The target was a DUF1353 domain-containing protein.

Target sequence: MTIVGSFDNDVGIIYDEALSKAKDKDLWHTDDTFTFFIGEVIDQKYVTVPKGFITDGATVPRLLWGIFPPWGVYGQAAVMHDYLCTTLALTRNGDNPVLRISQDEVDLIFEKAMKVLGTPWWKRKIMYWAVHLYHSL

Starting nanobody, numbered sequentially along the chain: EVQLVESGGGLVQAGGSLRLSCAASGSTISDHPVGWYRQAPGKQRVVVASIVSKNIIFYSNSVKGRFTISRDNAKNTVYLQMNSLKPEDTAVYYCWLDGYYPRNYWGQGTQVTVSS

Predicted starting complex, target first:
């Protein structure tokens, strides 16, 4: 399988001080909508993450924050992963625009997105296995 | 309440043109993927064209070069300009809006019939 992936734009991941204080936990939001495209042209699948999506950085397990900060070079991929974990769905160009996906597939998409963002292979594998083992427990 | 209303369908001779419109209410279209699908008699509904992000547009291979999708954010309306129509383009055309999972919105459909 040829790995095809791209982001349509960069997005800011903004610490939400007011909401973080209100909820007594660290929360961030996206400052724009972004889309990650998966697959080949005719059967292209994608996910669109809305502007204002609230995340706590859960994609990067907190045990790894000392080595892998939650918003490193892979930050946009981590936000996308957090979103996909809640939806378990992609949009596709086909007869039904909703494509249900498994948690395993979500974690694989995360690794592909980190590759697109230039994350070194060893970091991608560590991050993939960390999230994969977390979801297997 | 999000509502999508299609218009502009009808009967046209092969080689002719039609412009479909989809007026949206209850949601802005500028922040959402939008598109057109069609369903020919006895076939499944398939994508025709979509605007996924601000400047990223997809067309099915069967309509590339003949159809143009666009949107007017001020009128909250998405369009499908259909040129060089063929009898194979005969179908019910549906407007689609991605309301972000789990929500998808569809219009009622507008009939396009292309006679030879």
């Amino acid at each position: 399988m040829t790995i095809v992936g791209s982001f349509d734009n960069d997005v800011g991941i903004i610490y939400d001080e007011a909401l973080s204080k209100a909820k007594d936990k660290d929360l961030w939001h996206t400052d724009d909508t972004f889309t990650f495209f998966i697959g080949e042209v005719i059967d292209q699948k994608y996910v669109t993450v809305p502007k204002g999506f609230i995340t706590d950085g859960a994609t990067v397990p907190r045990l790894l924050w000392g080595i892998f900060p939650p918003w490193g070079v892979y930050g946009q991929a981590a936000v996308m992963h957090d979103y996909l974990c809640t939806t378990l769905a992609l949009t596709r160009n086909g007869d039904n625009p909703v494509l249900r996906i498994s948690q395993d597939e979500v974690d694989l998409i995360f690794e592909k997105a980190m590759k697109v963002l230039g994350t070194p292979w060893w970091k991608r594998k560590i991050m993939y296995w960390a999230v994969h083992l977390y979801h297997s427990l | 309440e999000v509502q999508l209303v299609e218009s502009g369908g009808g009967l046209v001779q092969a080689g002719g043109s039609l412009r479909l419109s989809c007026a949206a209410s209850g949601s802005t279209i500028s922040d959402h993927p939008v598109g057109w699908y069609r369903q020919a008699p006895g076939k499944q509904r398939v994508v025709v064209a979509s605007i996924v992000s601000k400047n990223i547009i997809f067309y099915s291979n069967s309509v590339k070069g003949r159809f143009t999708i666009s949107r007017d954010n001020a009128k909250n309306t998405v369009y499908l300009q259909m040129n060089s129509l063929k009898p194979e383009d005969t179908a019910v055309y549906y407007c689609w809006l991605d309301g972000y999972y789990p929500r998808n919105y569809w219009g009622q459909g507008t009939q396009v019939t292309v006679s030879s």

All structures and outcomes here are computed predictions, untested by experiment.

Round 1 tried D31S in the binder's CDR1. Effect on affinity: none expected. Aspartate had only grazed the target's T33, and serine did the same, which may be why removing the charge changed little. The starting design remained the baseline.

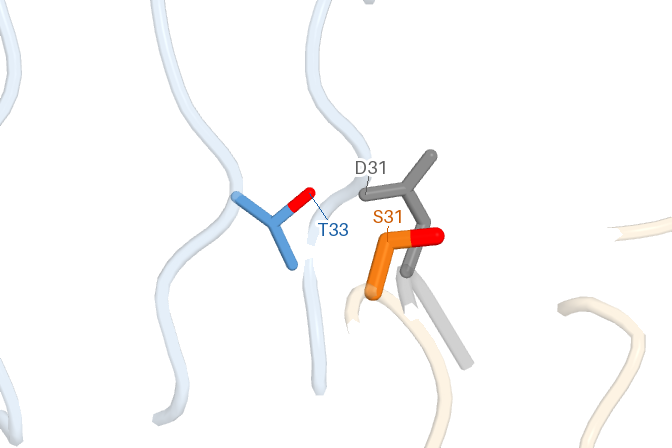
D31S beside target T33, with the old side chain in gray, the new one in orange and the target in blue. Dashes in these pictures mark polar contacts in a single prediction; only those that persist from model to model count as bonds in the text.

Round 2 scored S53R and F58W, both in CDR2. Predicted verdict: loss. S53 had hydrogen-bonded to the target's D8; arginine made a salt bridge there and also reached T33 and T35. At position 58, tryptophan kept contact with target Q44 but traded F37 for N93. Despite some new contacts elsewhere, the binder's K54 lost its salt bridge to target D32, and its P33 left target T48. The bulkier pair may have shifted the fit, though neither could be blamed alone. Both were dropped.

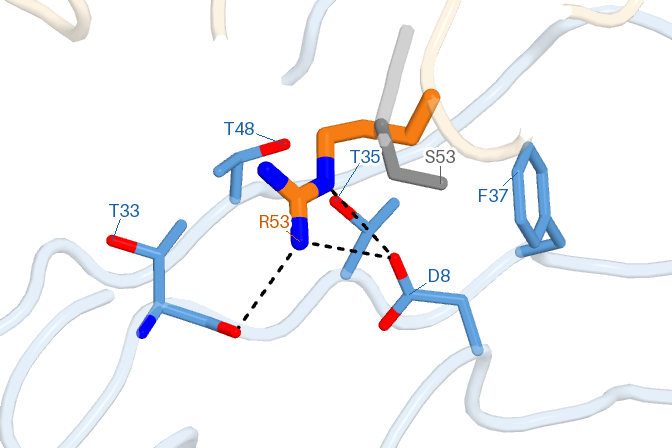
S53R with target D8, T33, T35, F37 and T48.

In round 3, D98K in CDR3 appeared in the model to leave the nanobody far worse at binding the target. Aspartate had formed a hydrogen bond with target T91. With lysine, the binder could not be placed reliably, so there were no new contacts to read. Lysine is longer, opposite in charge and unable to accept a hydrogen bond from threonine, and any of these differences might have mattered. D98 stayed.

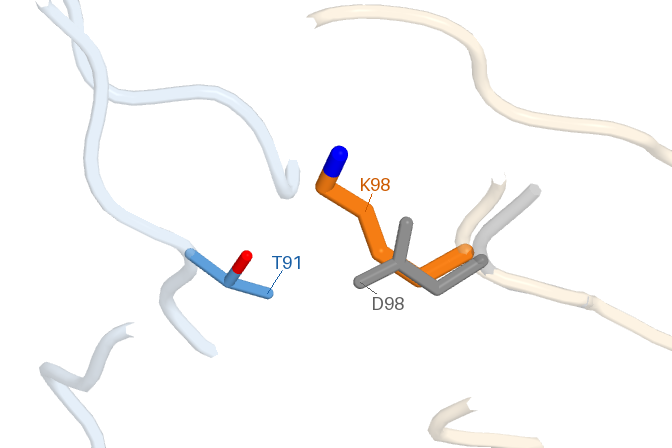
D98K beside target T91.

Round 4 tried Y100E, also in CDR3. Predicted effect on affinity: detrimental. The tyrosine had rested against target T48 and P50, whereas the glutamate variant gave no dependable complex. A broad ring can cover proline and the methyl group of threonine, and a carboxylate, which prefers water, was probably a poor substitute. The baseline was unchanged.

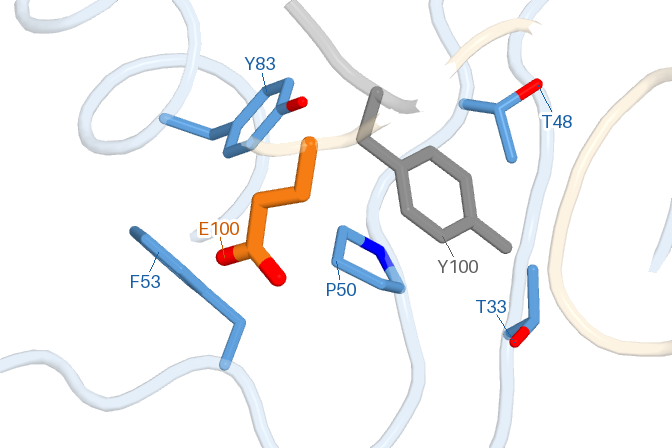
Y100E with target T33, T48, P50, F53 and Y83.

Round 5 scored two CDR3 replacements, D98N and P102V. Predicted verdict: gain. Asparagine preserved the hydrogen bond to target T91 and also packed against it. Proline had made no consistent contact, but valine met target T87, A89 and V98. The binder's neighboring Y101 gave up target A89, reached Y83 and T86, and formed a backbone hydrogen bond to Y83. A neutral amide is cheaper to bury than a charge, and valine offers a compact nonpolar surface, so either replacement could have helped. Both entered the baseline.

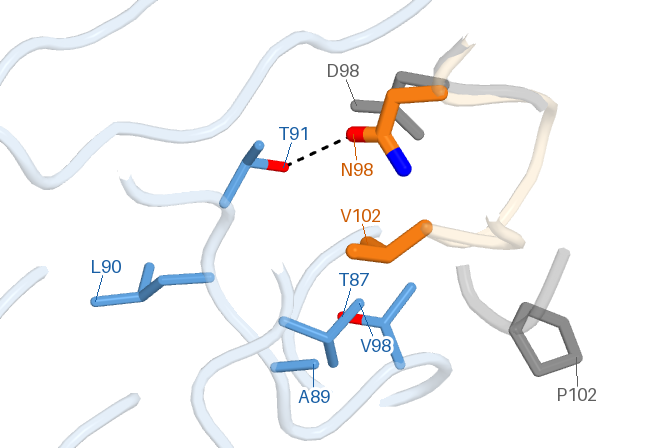
P102V and D98N with target T87, A89, L90, T91 and V98, the old binder laid onto the new pose.

In round 6, F58R in CDR2 appeared in the model to make the nanobody better at binding. Phenylalanine had leaned on target F37; arginine instead hydrogen-bonded to target Q44. In CDR1, the binder's D31 gained a hydrogen bond to target T33, and its H32 met target P50. A long hydrogen-bond donor suits a glutamine partner, although the benefit may also have come from the closer fit of CDR1. R58 was carried forward.

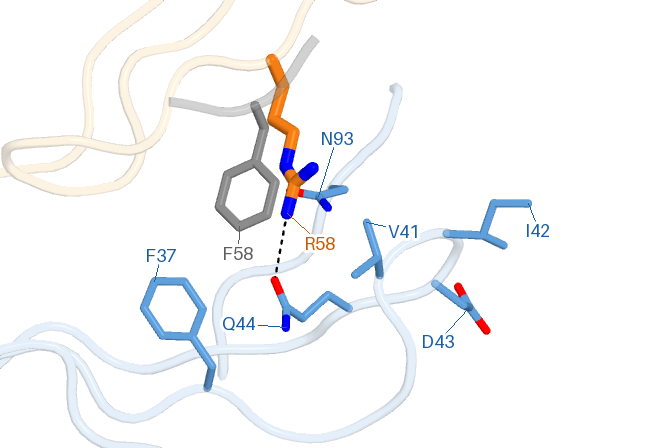
F58R with target F37, V41, I42, D43, Q44 and N93.

Round 7 tried N98Y. Predicted effect on affinity: strongly detrimental. Asparagine had both touched and hydrogen-bonded to target T91, while tyrosine left the binder without a credible placement. Taken with the earlier lysine, this suggested that the site had room only for a short side chain. N98 was retained.

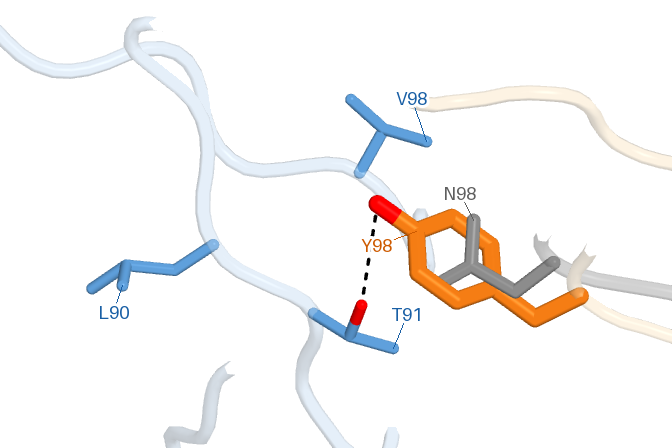
N98Y with target L90, T91 and V98.

Round 8 scored H32F in CDR1. Predicted verdict: neutral. Phenylalanine lay against target P50 as histidine had, although the binder's P33 lost touch with target T48. Either ring seemed adequate for covering the proline, and the baseline kept H32.

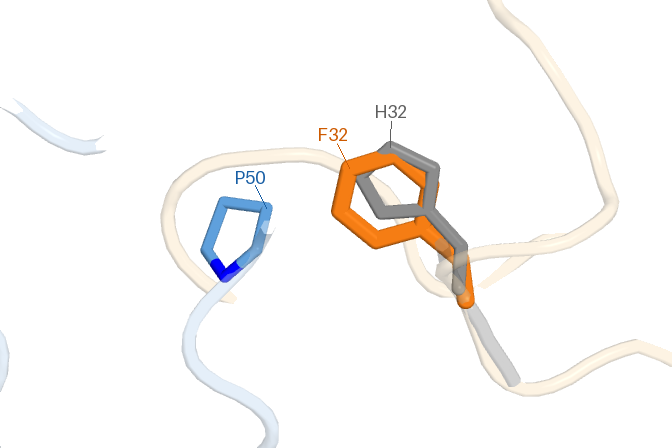
H32F beside target P50.

In round 9, D31W and V102W together appeared in the model to leave the nanobody much worse at binding. D31 had hydrogen-bonded to target T33, and V102 had sat among target T87, A89 and V98. No trustworthy arrangement emerged for the double tryptophan variant. Crowding by the large indole rings was plausible, but the round could not show which position was responsible. Neither replacement was kept.

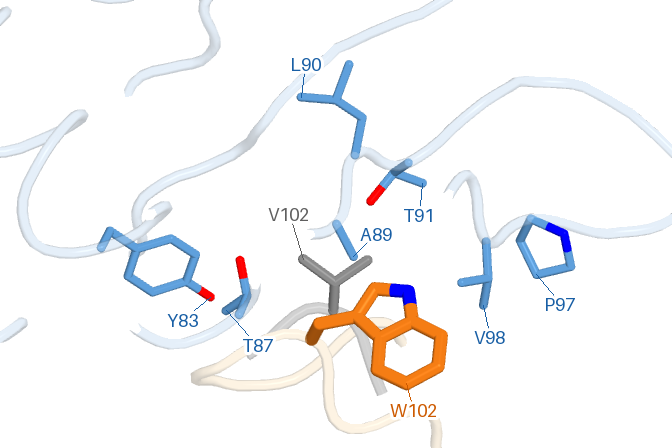
V102W with target Y83, T87, A89, L90, T91, P97 and V98.

Round 10 tried I56V in CDR2. Effect on affinity: none expected. Valine, one carbon smaller, still reached target F37, and the binder's S53 gained a hydrogen bond to target D8. Either branched, nonpolar side chain apparently served against the aromatic ring. I56 stayed in the baseline.

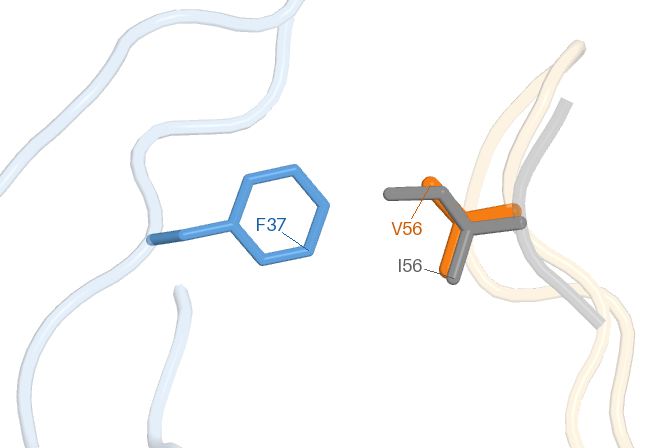
I56V beside target F37.

Round 11 scored K54Y and R58Y in CDR2. Predicted verdict: neutral. At position 54, the salt bridge to target D32 became a hydrogen bond. At position 58, the hydrogen bond to target Q44 gave way to packing against N93. The binder's S53 again picked up a hydrogen bond to target D8. The new interactions may have roughly repaid the old ones, and the baseline stood.

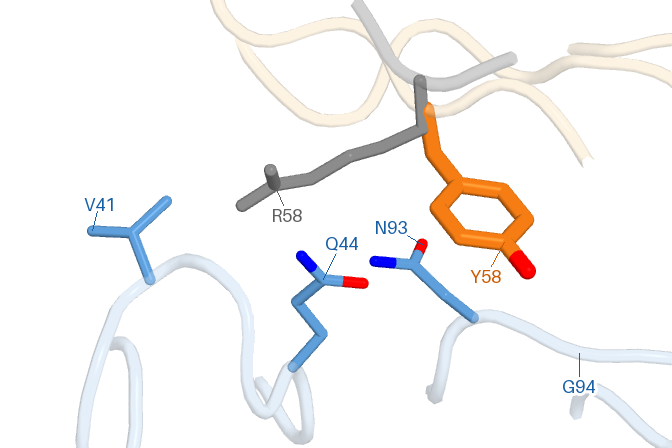
R58Y with target V41, Q44, N93 and G94.

In round 12, W96T in CDR3 appeared in the model to make the nanobody far worse at binding. Tryptophan had spanned target T91 and P97; with threonine, the position of the binder became uncertain. A small polar side chain probably could not replace so broad a packing surface. W96 was retained.

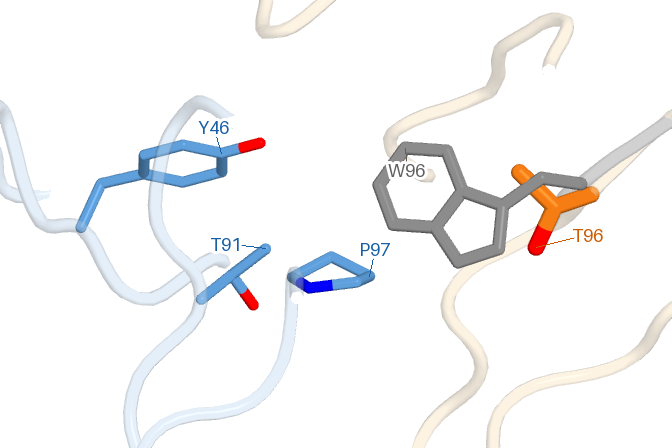
W96T with target Y46, T91 and P97, the variant laid onto the earlier design's pose.

Round 13 tried D31N and K54L. Effect on affinity: none expected. Asparagine maintained the hydrogen bond to target T33. Leucine gave up the salt bridge to target D32 and found no lasting partner, and the binder's R58 lost its hydrogen bond to target Q44. The contacts did not explain why these losses cost so little, though exposed polar interactions often add little in competition with water. The baseline was unchanged.

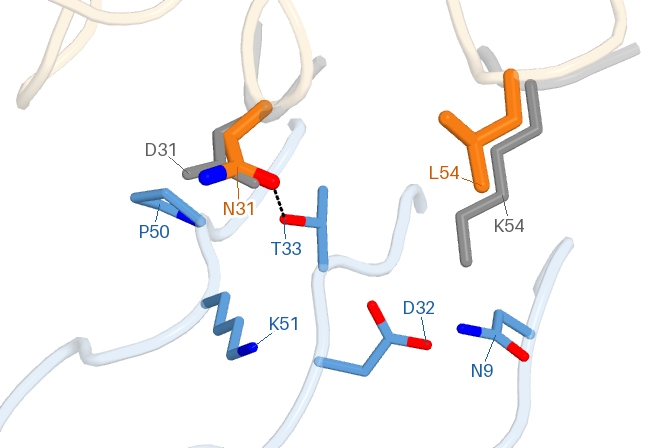
D31N and K54L with target N9, D32, T33, P50 and K51.

Round 14 scored W96V. Predicted verdict: a large loss. Once again, removing the ring that covered target T91 and P97 left no reliable complex. Valine resembles threonine in shape but is nonpolar, so the two rounds together pointed to a need for tryptophan's size or flat face, beyond hydrophobicity alone. W96 stayed.

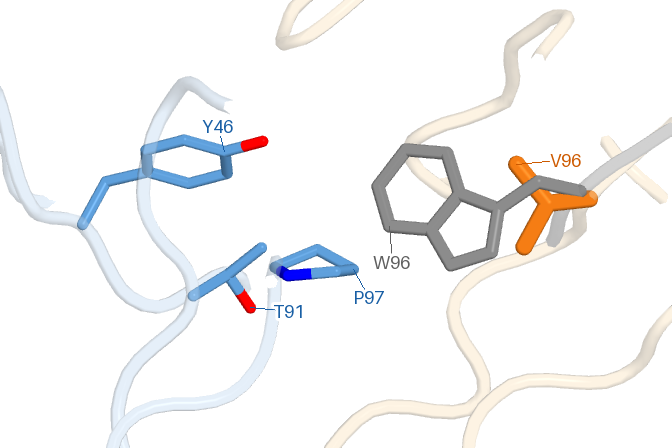
W96V with target Y46, T91 and P97, the variant laid onto the earlier design's pose.

In round 15, H32Y and R58Y appeared in the model to leave the nanobody no better or worse at binding. Y32 covered target P50, as histidine and phenylalanine had. Y58 again exchanged the hydrogen bond to target Q44 for contact with N93, suggesting that this position could use either partner. Neither replacement was adopted.

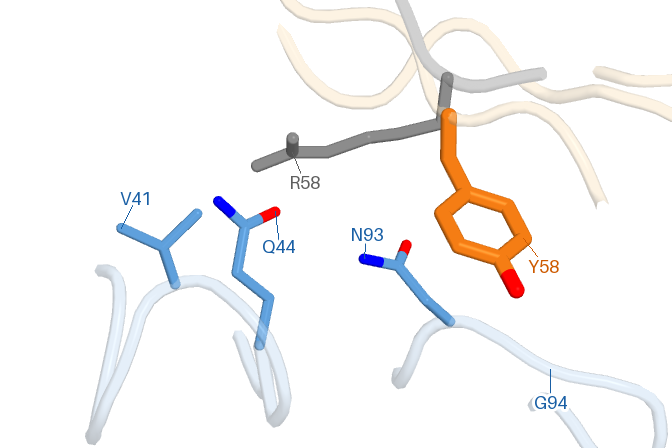
R58Y near target V41, Q44, N93 and G94.

Round 16 tried K54R in CDR2 and Y101L in CDR3. Predicted effect on affinity: beneficial. Arginine preserved the salt bridge to target D32. Leucine lost tyrosine's contact with target F53 but still touched Y83, T86 and T87 and kept the backbone hydrogen bond to Y83. The binder's Y100 now also reached target Y83. The smaller leucine may have let the loop settle more closely, but its contribution was not separated from arginine's. Both were kept.

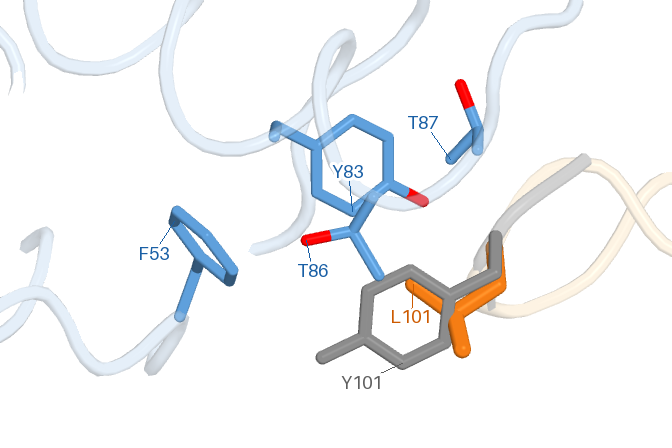
Y101L with target F53, Y83, T86 and T87.

That design was the best overall. It carried K54R, F58R, D98N, Y101L and P102V, had a confidently modelled interface, and was predicted to bind far better than the starting nanobody.

Final sequence: EVQLVESGGGLVQAGGSLRLSCAASGSTISDHPVGWYRQAPGKQRVVVASIVSRNIIRYSNSVKGRFTISRDNAKNTVYLQMNSLKPEDTAVYYCWLNGYLVRNYWGQGTQVTVSS

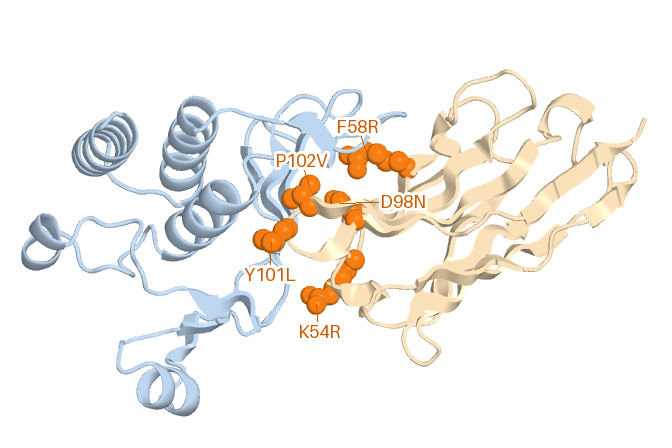
The whole final complex, with the target in pale blue, the binder in pale orange and the side chains that differ from the start as orange spheres.

Against this target, the predictions favored an interface carried by the binder's CDR3. They called for tryptophan at 96 over target T91 and P97, a short hydrogen-bonding side chain at 98 beside T91, and tyrosine at 100 against P50, F53 and Y83. Leucine at 101 and valine at 102, each introduced as half of a pair, supplied modest nonpolar side chains for target Y83, T86, T87, A89 and V98.

The binder's other loops were more permissive in the predictions. Arginine was favored over phenylalanine at 58, with tyrosine comparable in paired replacements. Position 32 accepted each ring tried against target P50, position 56 took isoleucine or valine against target F37, and position 31 took small polar residues. The salt bridge from 54 to target D32 appeared dispensable. The predictions argued against shrinking 96, putting a long or bulky residue at 98, placing glutamate at 100, and the bulky pairs S53R with F58W and D31W with V102W.